Mutating a nanobody against a MerR HTH family regulatory protein from Bacteroidota

Target sequence: MESLEMIPADEFCLHHNIEISFIYSLRDSGLLEVVASEERLFVPIEQLAHLEKLARLHFNLNINLEGLETINHLLDKINEMQHHIVHLSNRLKRYEDMS

Starting nanobody (VHH), numbered sequentially: QVQLQESGGGLVQAGGSLRLSCAASGSTDNIFLMGWYRQAPGKQRELVAAILSSGFIYYANSVKGRFTISRDNAANTVYLQMNSLKPEDTAVYYCNVIISPLFGPPQRYWGQGTQVTVSS

Here is the predicted structure of the unmutated complex.
């Protein structure tokens, strides 16, 4: 069975003028999930959009790796807060419907 | 919300050619990937070819050299030119689009599928 949803990282990097070391840095920082197989690195298709966004932030906006980590952490926090707001709103609605 | 309209499938003899097309409409800003998957009876759906907004192109090994993916950015339409068709290429072919907004998770959309049948 082929790995049907993975793209070779080296081919992606060559086309996008990205050094493969950037991919390793993202992996080591936990910002990108990648798969190693037979001494090649592969990026799952569902991770490519995320990788493309991180590359734009880094290369086009000069955001360093620490900044990417901070941005990712802040976005996770915003998502948690949004989930909490929805949860509280649903609880309030149930209370109002019970009265 | 994205609607996908596929066309171009059908019956063809081995060695023949078909051209699939898929037009995306609706909220088509931020298309990241357009591509084709296929599913033969009793098998898992598999990626055949994809083209990214950057111009990067991927092909499954089983179709390299025989299939060519291309897109018309103005029409938000992706094409799959299938040459030298084999009975093993018989499957339902599905258009796939991934939208990647700047702020938010990627969103994947599927077409209804078009049957390709290659007779010996």
């Amino acid at each position: 069975m082929e790995s049907l949803e993975m793209i070779p990282a080296d081919e992606f990097c060559l086309h996008h003028n990205i050094e493969i070391s950037f991919i390793y840095s993202l992996r080591d920082s936990g910002l990108l999930e990648v798969v190693a197989s037979e001494e090649r690195l592969f990026v799952p298709i569902e991770q490519l959009a995320h990788l493309e966004k991180l590359a734009r932030l880094h290369f086009n906006l000069n955001i360093n790796l620490e900044g990417l980590e901070t941005i990712n952490h802040l976005l996770d926090k915003i998502n948690e807060m949004q989930h909490h707001i929805v949860h509280l709103s649903n609880r309030l609605k149930r209370y109002e419907d019970m009265s | 919300q994205v609607q996908l309209q596929e066309s171009g499938g059908g019956l063809v003899q081995a060695g023949g050619s078909l051209r699939l097309s898929c037009a995306a409409s609706g909220s088509t800003d931020n298309i990241f990937l357009m591509g084709w998957y296929r599913q033969a009876p009793g098998k898992q759906r598999e990626l055949v070819a994809a083209i990214l907004s950057s111009g990067f192109i991927y092909y499954a090994n089983s179709v390299k050299g025989r299939f060519t993916i291309s897109r018309d950015n103005a029409a938000n339409t992706v094409y799959l030119q299938m040459n030298s068709l084999k009975p093993e290429d018989t499957a339902v072919y599905y258009c796939n689009v991934i939208i990647s907004p700047l702020f938010g998770p990627p969103q994947r959309y599927w077409g209804q599928g078009t049957q390709v049948t290659v007779s010996s």

The site was mostly helical. The binder's CDR2 met the target's N-terminal segment from Ile7 to His16, CDR1 lay against Ile45, Leu48, Ala49 and Glu52, and CDR3 reached Lys53. All structures and binding outcomes here were predicted computationally, not measured.

1. In p.Leu33Phe + p.Leu102Asp, binder Leu33 had rested on target Ile45, and the Leu102 backbone had hydrogen-bonded to target Lys53. The mutant ranked level with the start and was dropped. Phe33 still met Ile45, but Asp102 only grazed Lys53, and the binder's contacts with target His16 disappeared.

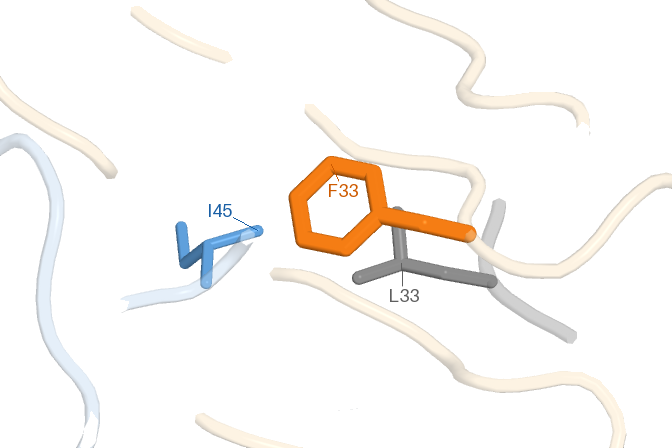
The p.Leu33Phe mutation beside target Ile45, with the old side chain gray, the new one orange and the target blue. These views use one predicted model apiece and draw its polar contacts as dashes; the text goes by what most predictions agree on, which may be fewer bonds.

2. Next, p.Pro101Glu replaced a CDR3 proline whose backbone bonded to target Lys53. The ranking held steady, so the start remained the running best. Glu101 made the same bond, which needs no particular side chain.

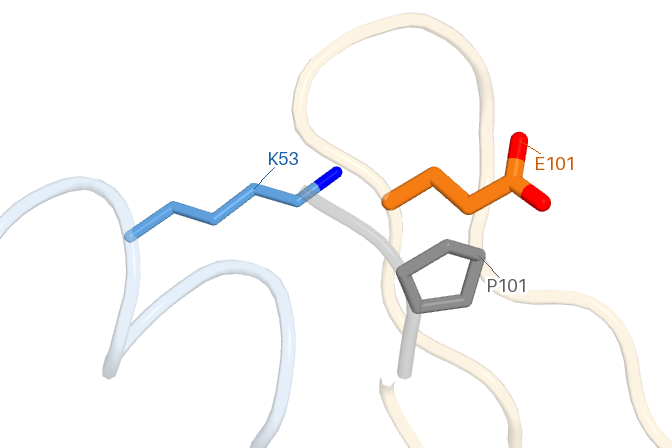
The p.Pro101Glu mutation near target Lys53.

3. The mutation p.Tyr58His changed a CDR2 ring lying against target Ile7 and Pro8. It ranked higher and became the running best. The smaller His58 retained only Ile7, so the contacts do not explain the gain.

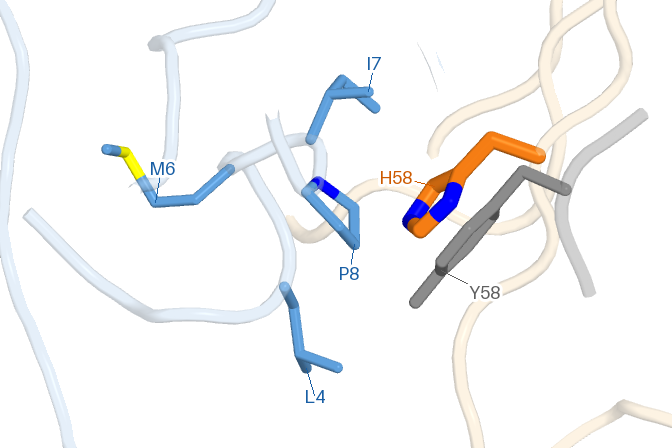
The p.Tyr58His mutation with target Leu4, Met6, Ile7 and Pro8.

4. With p.Phe56Thr, the change fell on a CDR2 ring nestled among target Ile7, Glu11, Phe12, His15 and His16. The predicted loss was large, and the mutant was discarded. No reliable pose emerged, probably because a small polar side chain cannot fill this partly hydrophobic hollow.

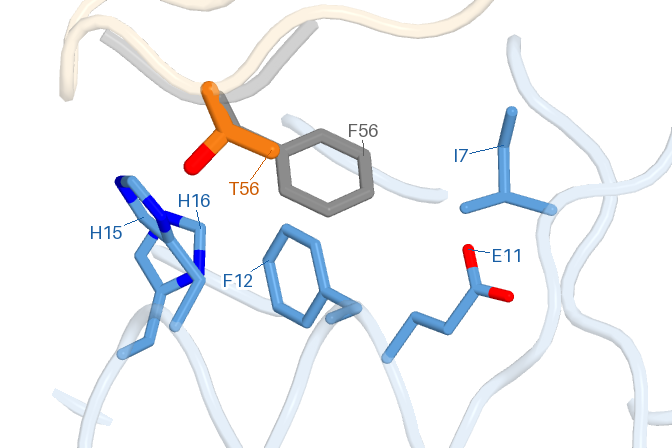
The p.Phe56Thr mutation, overlaid on the earlier pose, with target Ile7, Glu11, Phe12, His15 and His16.

5. In CDR3, p.Pro105Val replaced a proline touching target Asn79. This brought a predicted gain and was carried forward. Val105 still met Asn79, while binder Leu102 gained target Arg56 and Leu57, and binder Pro106 reached Lys53. Removing the proline's constraint may have let the loop settle more closely.

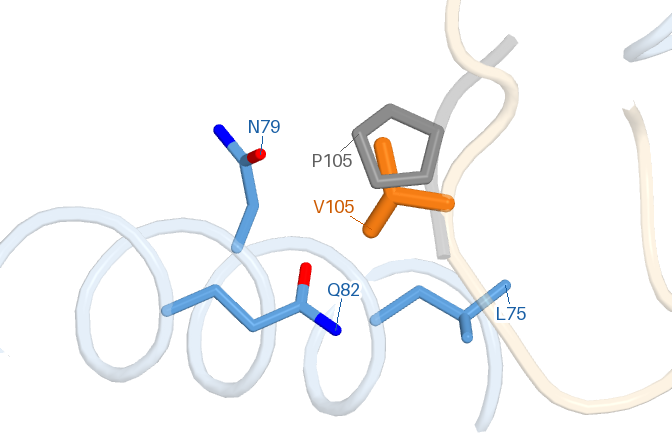
The p.Pro105Val mutation near target Leu75, Asn79 and Gln82.

6. Then p.Gly104Gln added a side chain where the binder's backbone bonded to target Lys53. It made little difference and was not kept. That bond survived, and binder Ser100 gained one to Lys53 as Pro106 lost touch with it, apparently an even trade.

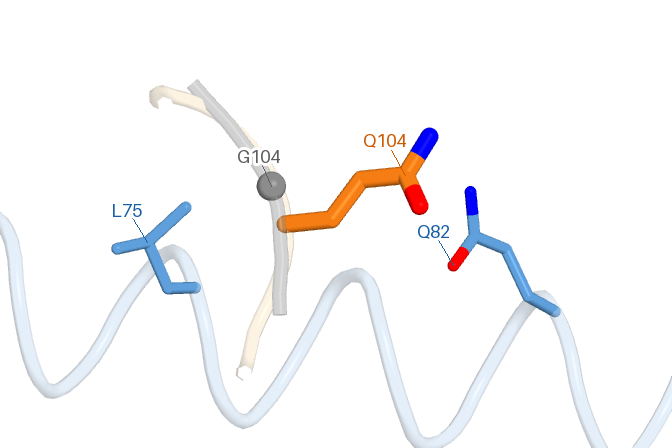
The p.Gly104Gln mutation near target Leu75 and Gln82.

7. Binder Ser54, changed by p.Ser54Thr, had leaned on and hydrogen-bonded to target His16. The mutant ranked alongside the running best without replacing it. Thr54 preserved both interactions, as its hydroxyl would allow, and added a backbone bond to target His15.

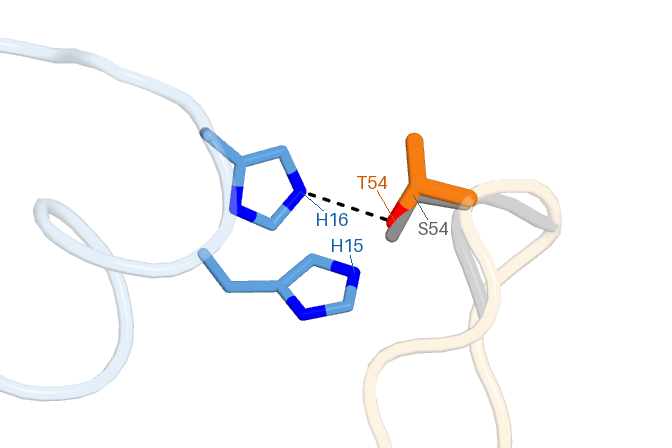
The p.Ser54Thr mutation beside target His15 and His16.

8. The mutation p.Phe56Asn put an amide in place of the binder's ring between target Ile7, Phe12 and the histidines. It ranked far lower and was dropped. The binder had no dependable placement, suggesting that hydrogen-bonding capacity cannot replace nonpolar bulk here.

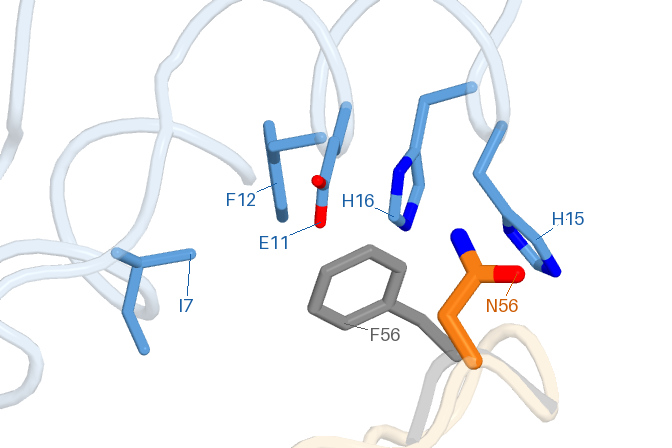
The p.Phe56Asn mutation, overlaid on the earlier pose, with target Ile7, Glu11, Phe12, His15 and His16.

9. With p.Val105Leu, the binder residue against target Asn79 grew longer. The ranking was essentially unchanged, and valine stayed. Leu105 also reached target Leu75, but binder Pro106 left Lys53, perhaps cancelling any benefit.

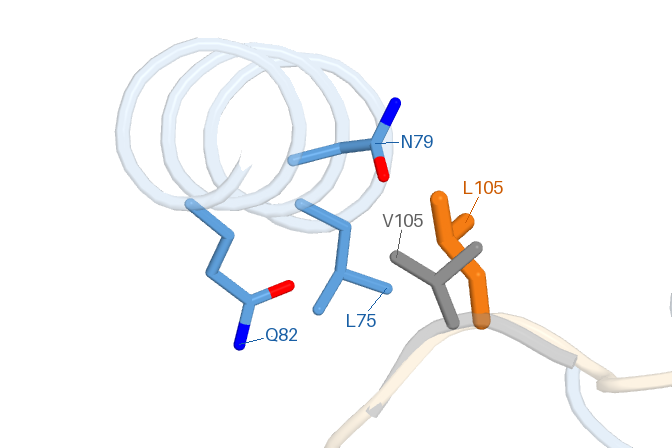
The p.Val105Leu mutation with target Leu75, Asn79 and Gln82.

10. In p.Phe56Gly + p.Ile98Thr, the binder gave up the ring beside target Phe12 and an isoleucine that brushed target Ala49. A large predicted loss ruled the mutant out. No credible pose was found. The missing ring was the likelier cause, given mutants 4 and 8, though Thr98 was not tested alone.

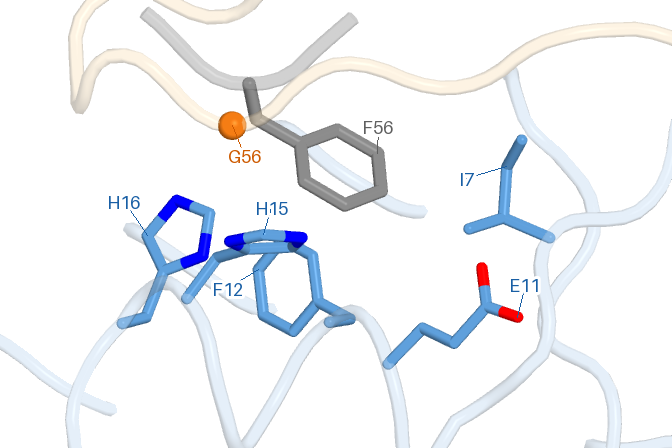
The p.Phe56Gly mutation among target Ile7, Glu11, Phe12, His15 and His16.

11. The pair p.Leu52Thr + p.Pro106Gln altered a CDR2 leucine on target Phe12 and a CDR3 proline on target Ala49 and Lys53. It ranked higher and took over as the running best. The pose shifted: Thr52 only skimmed target Glu52, and Gln106 bonded to the backbone of target Glu46. Binder Ser54 and Phe56 left His16, the serine now bonding to target Glu52 and the ring reaching target Leu48, while binder Tyr37 met target Glu5. The new seating may explain the gain, but neither mutation can be credited alone.

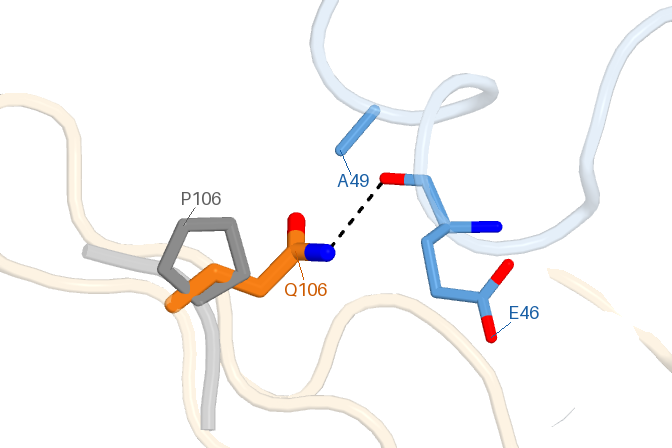
The p.Pro106Gln mutation near target Glu46 and Ala49, with the old binder overlaid on the new pose.

12. In p.Ser100His + p.Gln106Phe, binder Ser100 had lightly touched target Ala49 and Lys53, and Gln106 had bonded to the target's Glu46 backbone. The mutant ranked far lower and was set aside. His100 pressed on Ala49, Phe106 lay on Glu46 without the bond, and binder Arg108 lost its salt bridge to Glu46. A nonpolar ring may suit that acidic spot poorly, although His100 could share the blame.

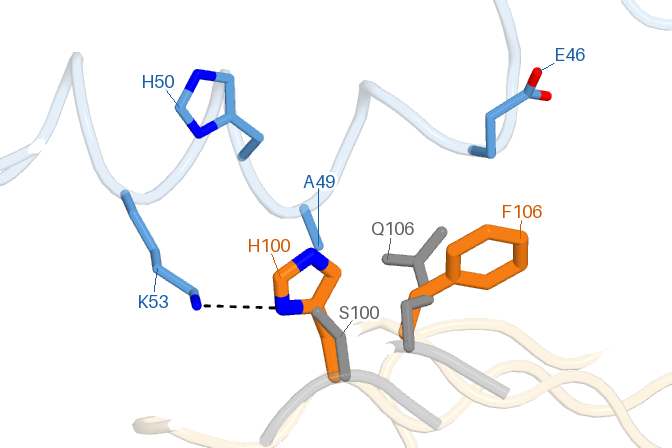
The p.Ser100His + p.Gln106Phe mutations with target Glu46, Ala49, His50 and Lys53.

13. Next, p.Ser100Tyr + p.Phe103Leu changed the same serine and a CDR3 ring resting on target Leu75 and Ile78. The result was a predicted loss, and neither was kept. Tyr100 met target Ala49 and His50 and bonded to Lys53, but binder Pro101 lost its own bond there. Leu103 kept Ile78 and exchanged Leu75 for target Gln82. Either crowding at 100 or poorer hydrophobic cover at 103 could be responsible.

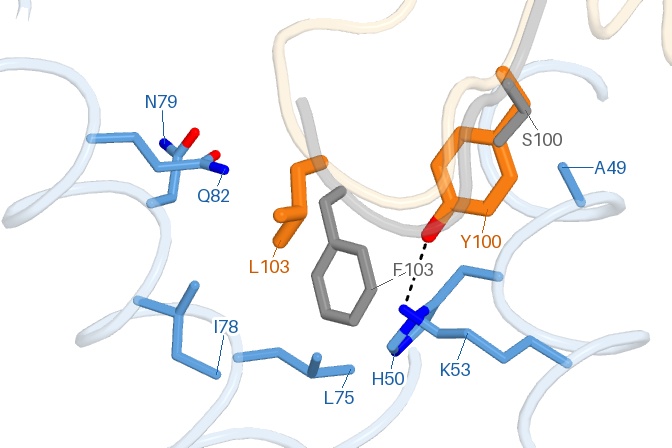
The p.Ser100Tyr + p.Phe103Leu mutations with target Ala49, His50, Lys53, Leu75, Ile78 and Gln82.

14. In p.Ser54Thr + p.Ile98Asn, binder Ser54 had bonded to target Glu52 and, through a backbone bond, His15, while Ile98 had grazed target Ile45. The ranking fell far lower, leaving the running best in place. Thr54 kept only the His15 bond, and Asn98 brushed target Ala49. Binder His58 and Lys64 lost their polar links to target Glu11, and Phe103 left Ile78. Threonine had been harmless in mutant 7, which casts suspicion on Asn98, but that was before the pose shifted.

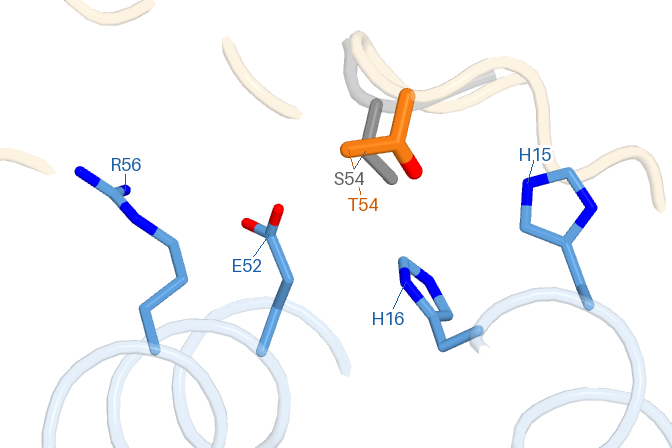
The p.Ser54Thr mutation with target His15, His16, Glu52 and Arg56.

15. The pair p.Gly104Ser + p.Arg108Ser replaced a glycine with a backbone bond to target Asn79 and the arginine paired with target Glu46. It ranked lower and was not adopted. Ser108 found no stable partner, and the Ser104 backbone bonded to target Lys53. The pose moved, returning binder Ser54 from target Glu52 to His16. The lost charge or the added side chain at 104 may have unsettled it.

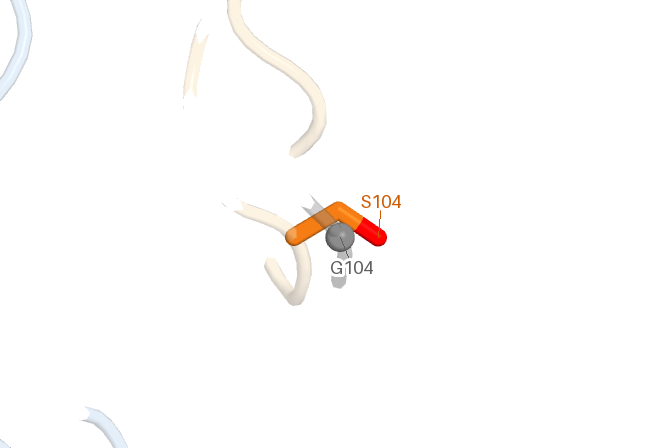
The p.Gly104Ser mutation, with the old binder overlaid on the new pose and no target residue near enough to draw.

16. With p.Phe56Ile + p.Gly104Asn, the changes fell on that glycine and on the binder's ring among target Ile7, Glu11, Phe12, His15 and Leu48. A predicted loss followed, and the mutant was dropped. Ile56 held Ile7, Phe12 and His15, suggesting that an aliphatic group can partly stand in for the ring. Asn104 bonded to target Lys53 through its backbone, and the pose moved much as in mutant 15, hinting that the newer seating favored glycine.

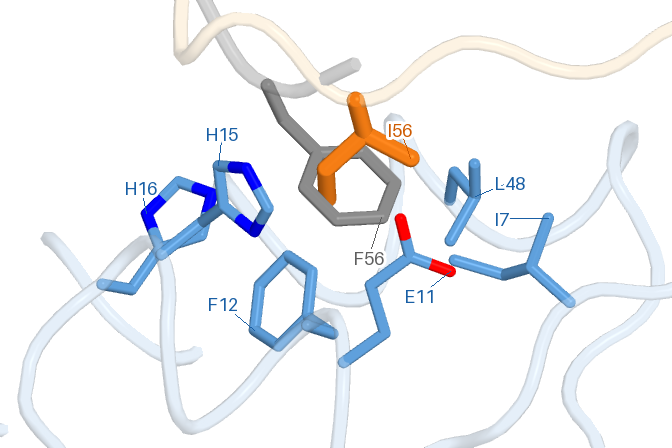
The p.Phe56Ile mutation among target Ile7, Glu11, Phe12, His15, His16 and Leu48.

17. The mutation p.Leu102Ser changed a CDR3 residue now only skimming target Lys53 and Asn79. It ranked about level and was not retained. Ser102 grazed target Lys53 and Leu75. Binder Gly104 lost its bond to Asn79 and Arg108 its salt bridge, so neither interaction seemed indispensable.

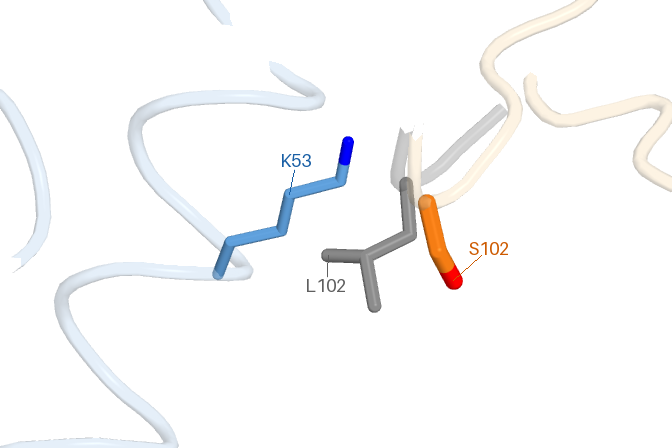
The p.Leu102Ser mutation near target Lys53.

The overall best was mutant 11, carrying p.Leu52Thr + p.Tyr58His + p.Pro105Val + p.Pro106Gln. It ranked far higher than the start, with a confidently predicted interface.

Final sequence: QVQLQESGGGLVQAGGSLRLSCAASGSTDNIFLMGWYRQAPGKQRELVAAITSSGFIHYANSVKGRFTISRDNAANTVYLQMNSLKPEDTAVYYCNVIISPLFGVQQRYWGQGTQVTVSS

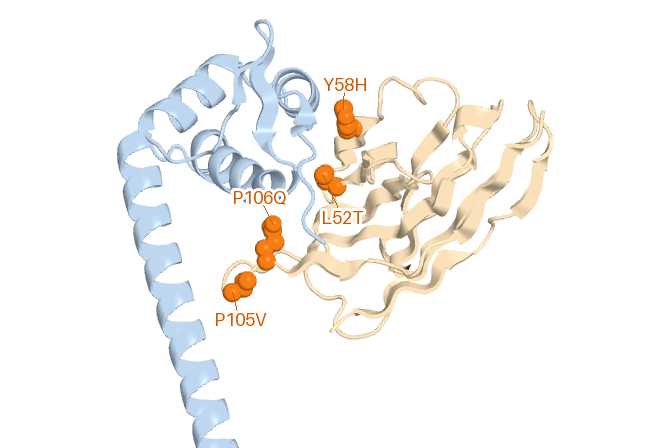
The final complex, with the target pale blue, the binder pale orange and the mutated side chains as orange spheres.

Above all, the predictions favored a large hydrophobic side chain at binder position 56, with phenylalanine the best of those tried, in the hollow formed by target Ile7, Phe12, His15 and Leu48. Other nonpolar contacts came from binder Phe32 on target Leu48, Ala49 and Glu52, Leu33 and Leu47 on Ile45, and Phe103 on Leu75 and Ile78. The target's glutamates were met by hydrogen-bond donors and positive charges: binder His58 and Lys64 at Glu11, Ser54 at Glu52, and Gln106 and Arg108 at Glu46.

In CDR3, the predictions preferred valine or leucine to proline at 105 and tolerated the changes tried at 101 and 102. They argued most clearly against small or polar residues at 56. Rings at 100 or 106, polar residues at 98, leucine at 103, serine at 108 and replacing Gly104 in the final pose also looked unfavorable, but only in double mutants, so those cautions are less certain.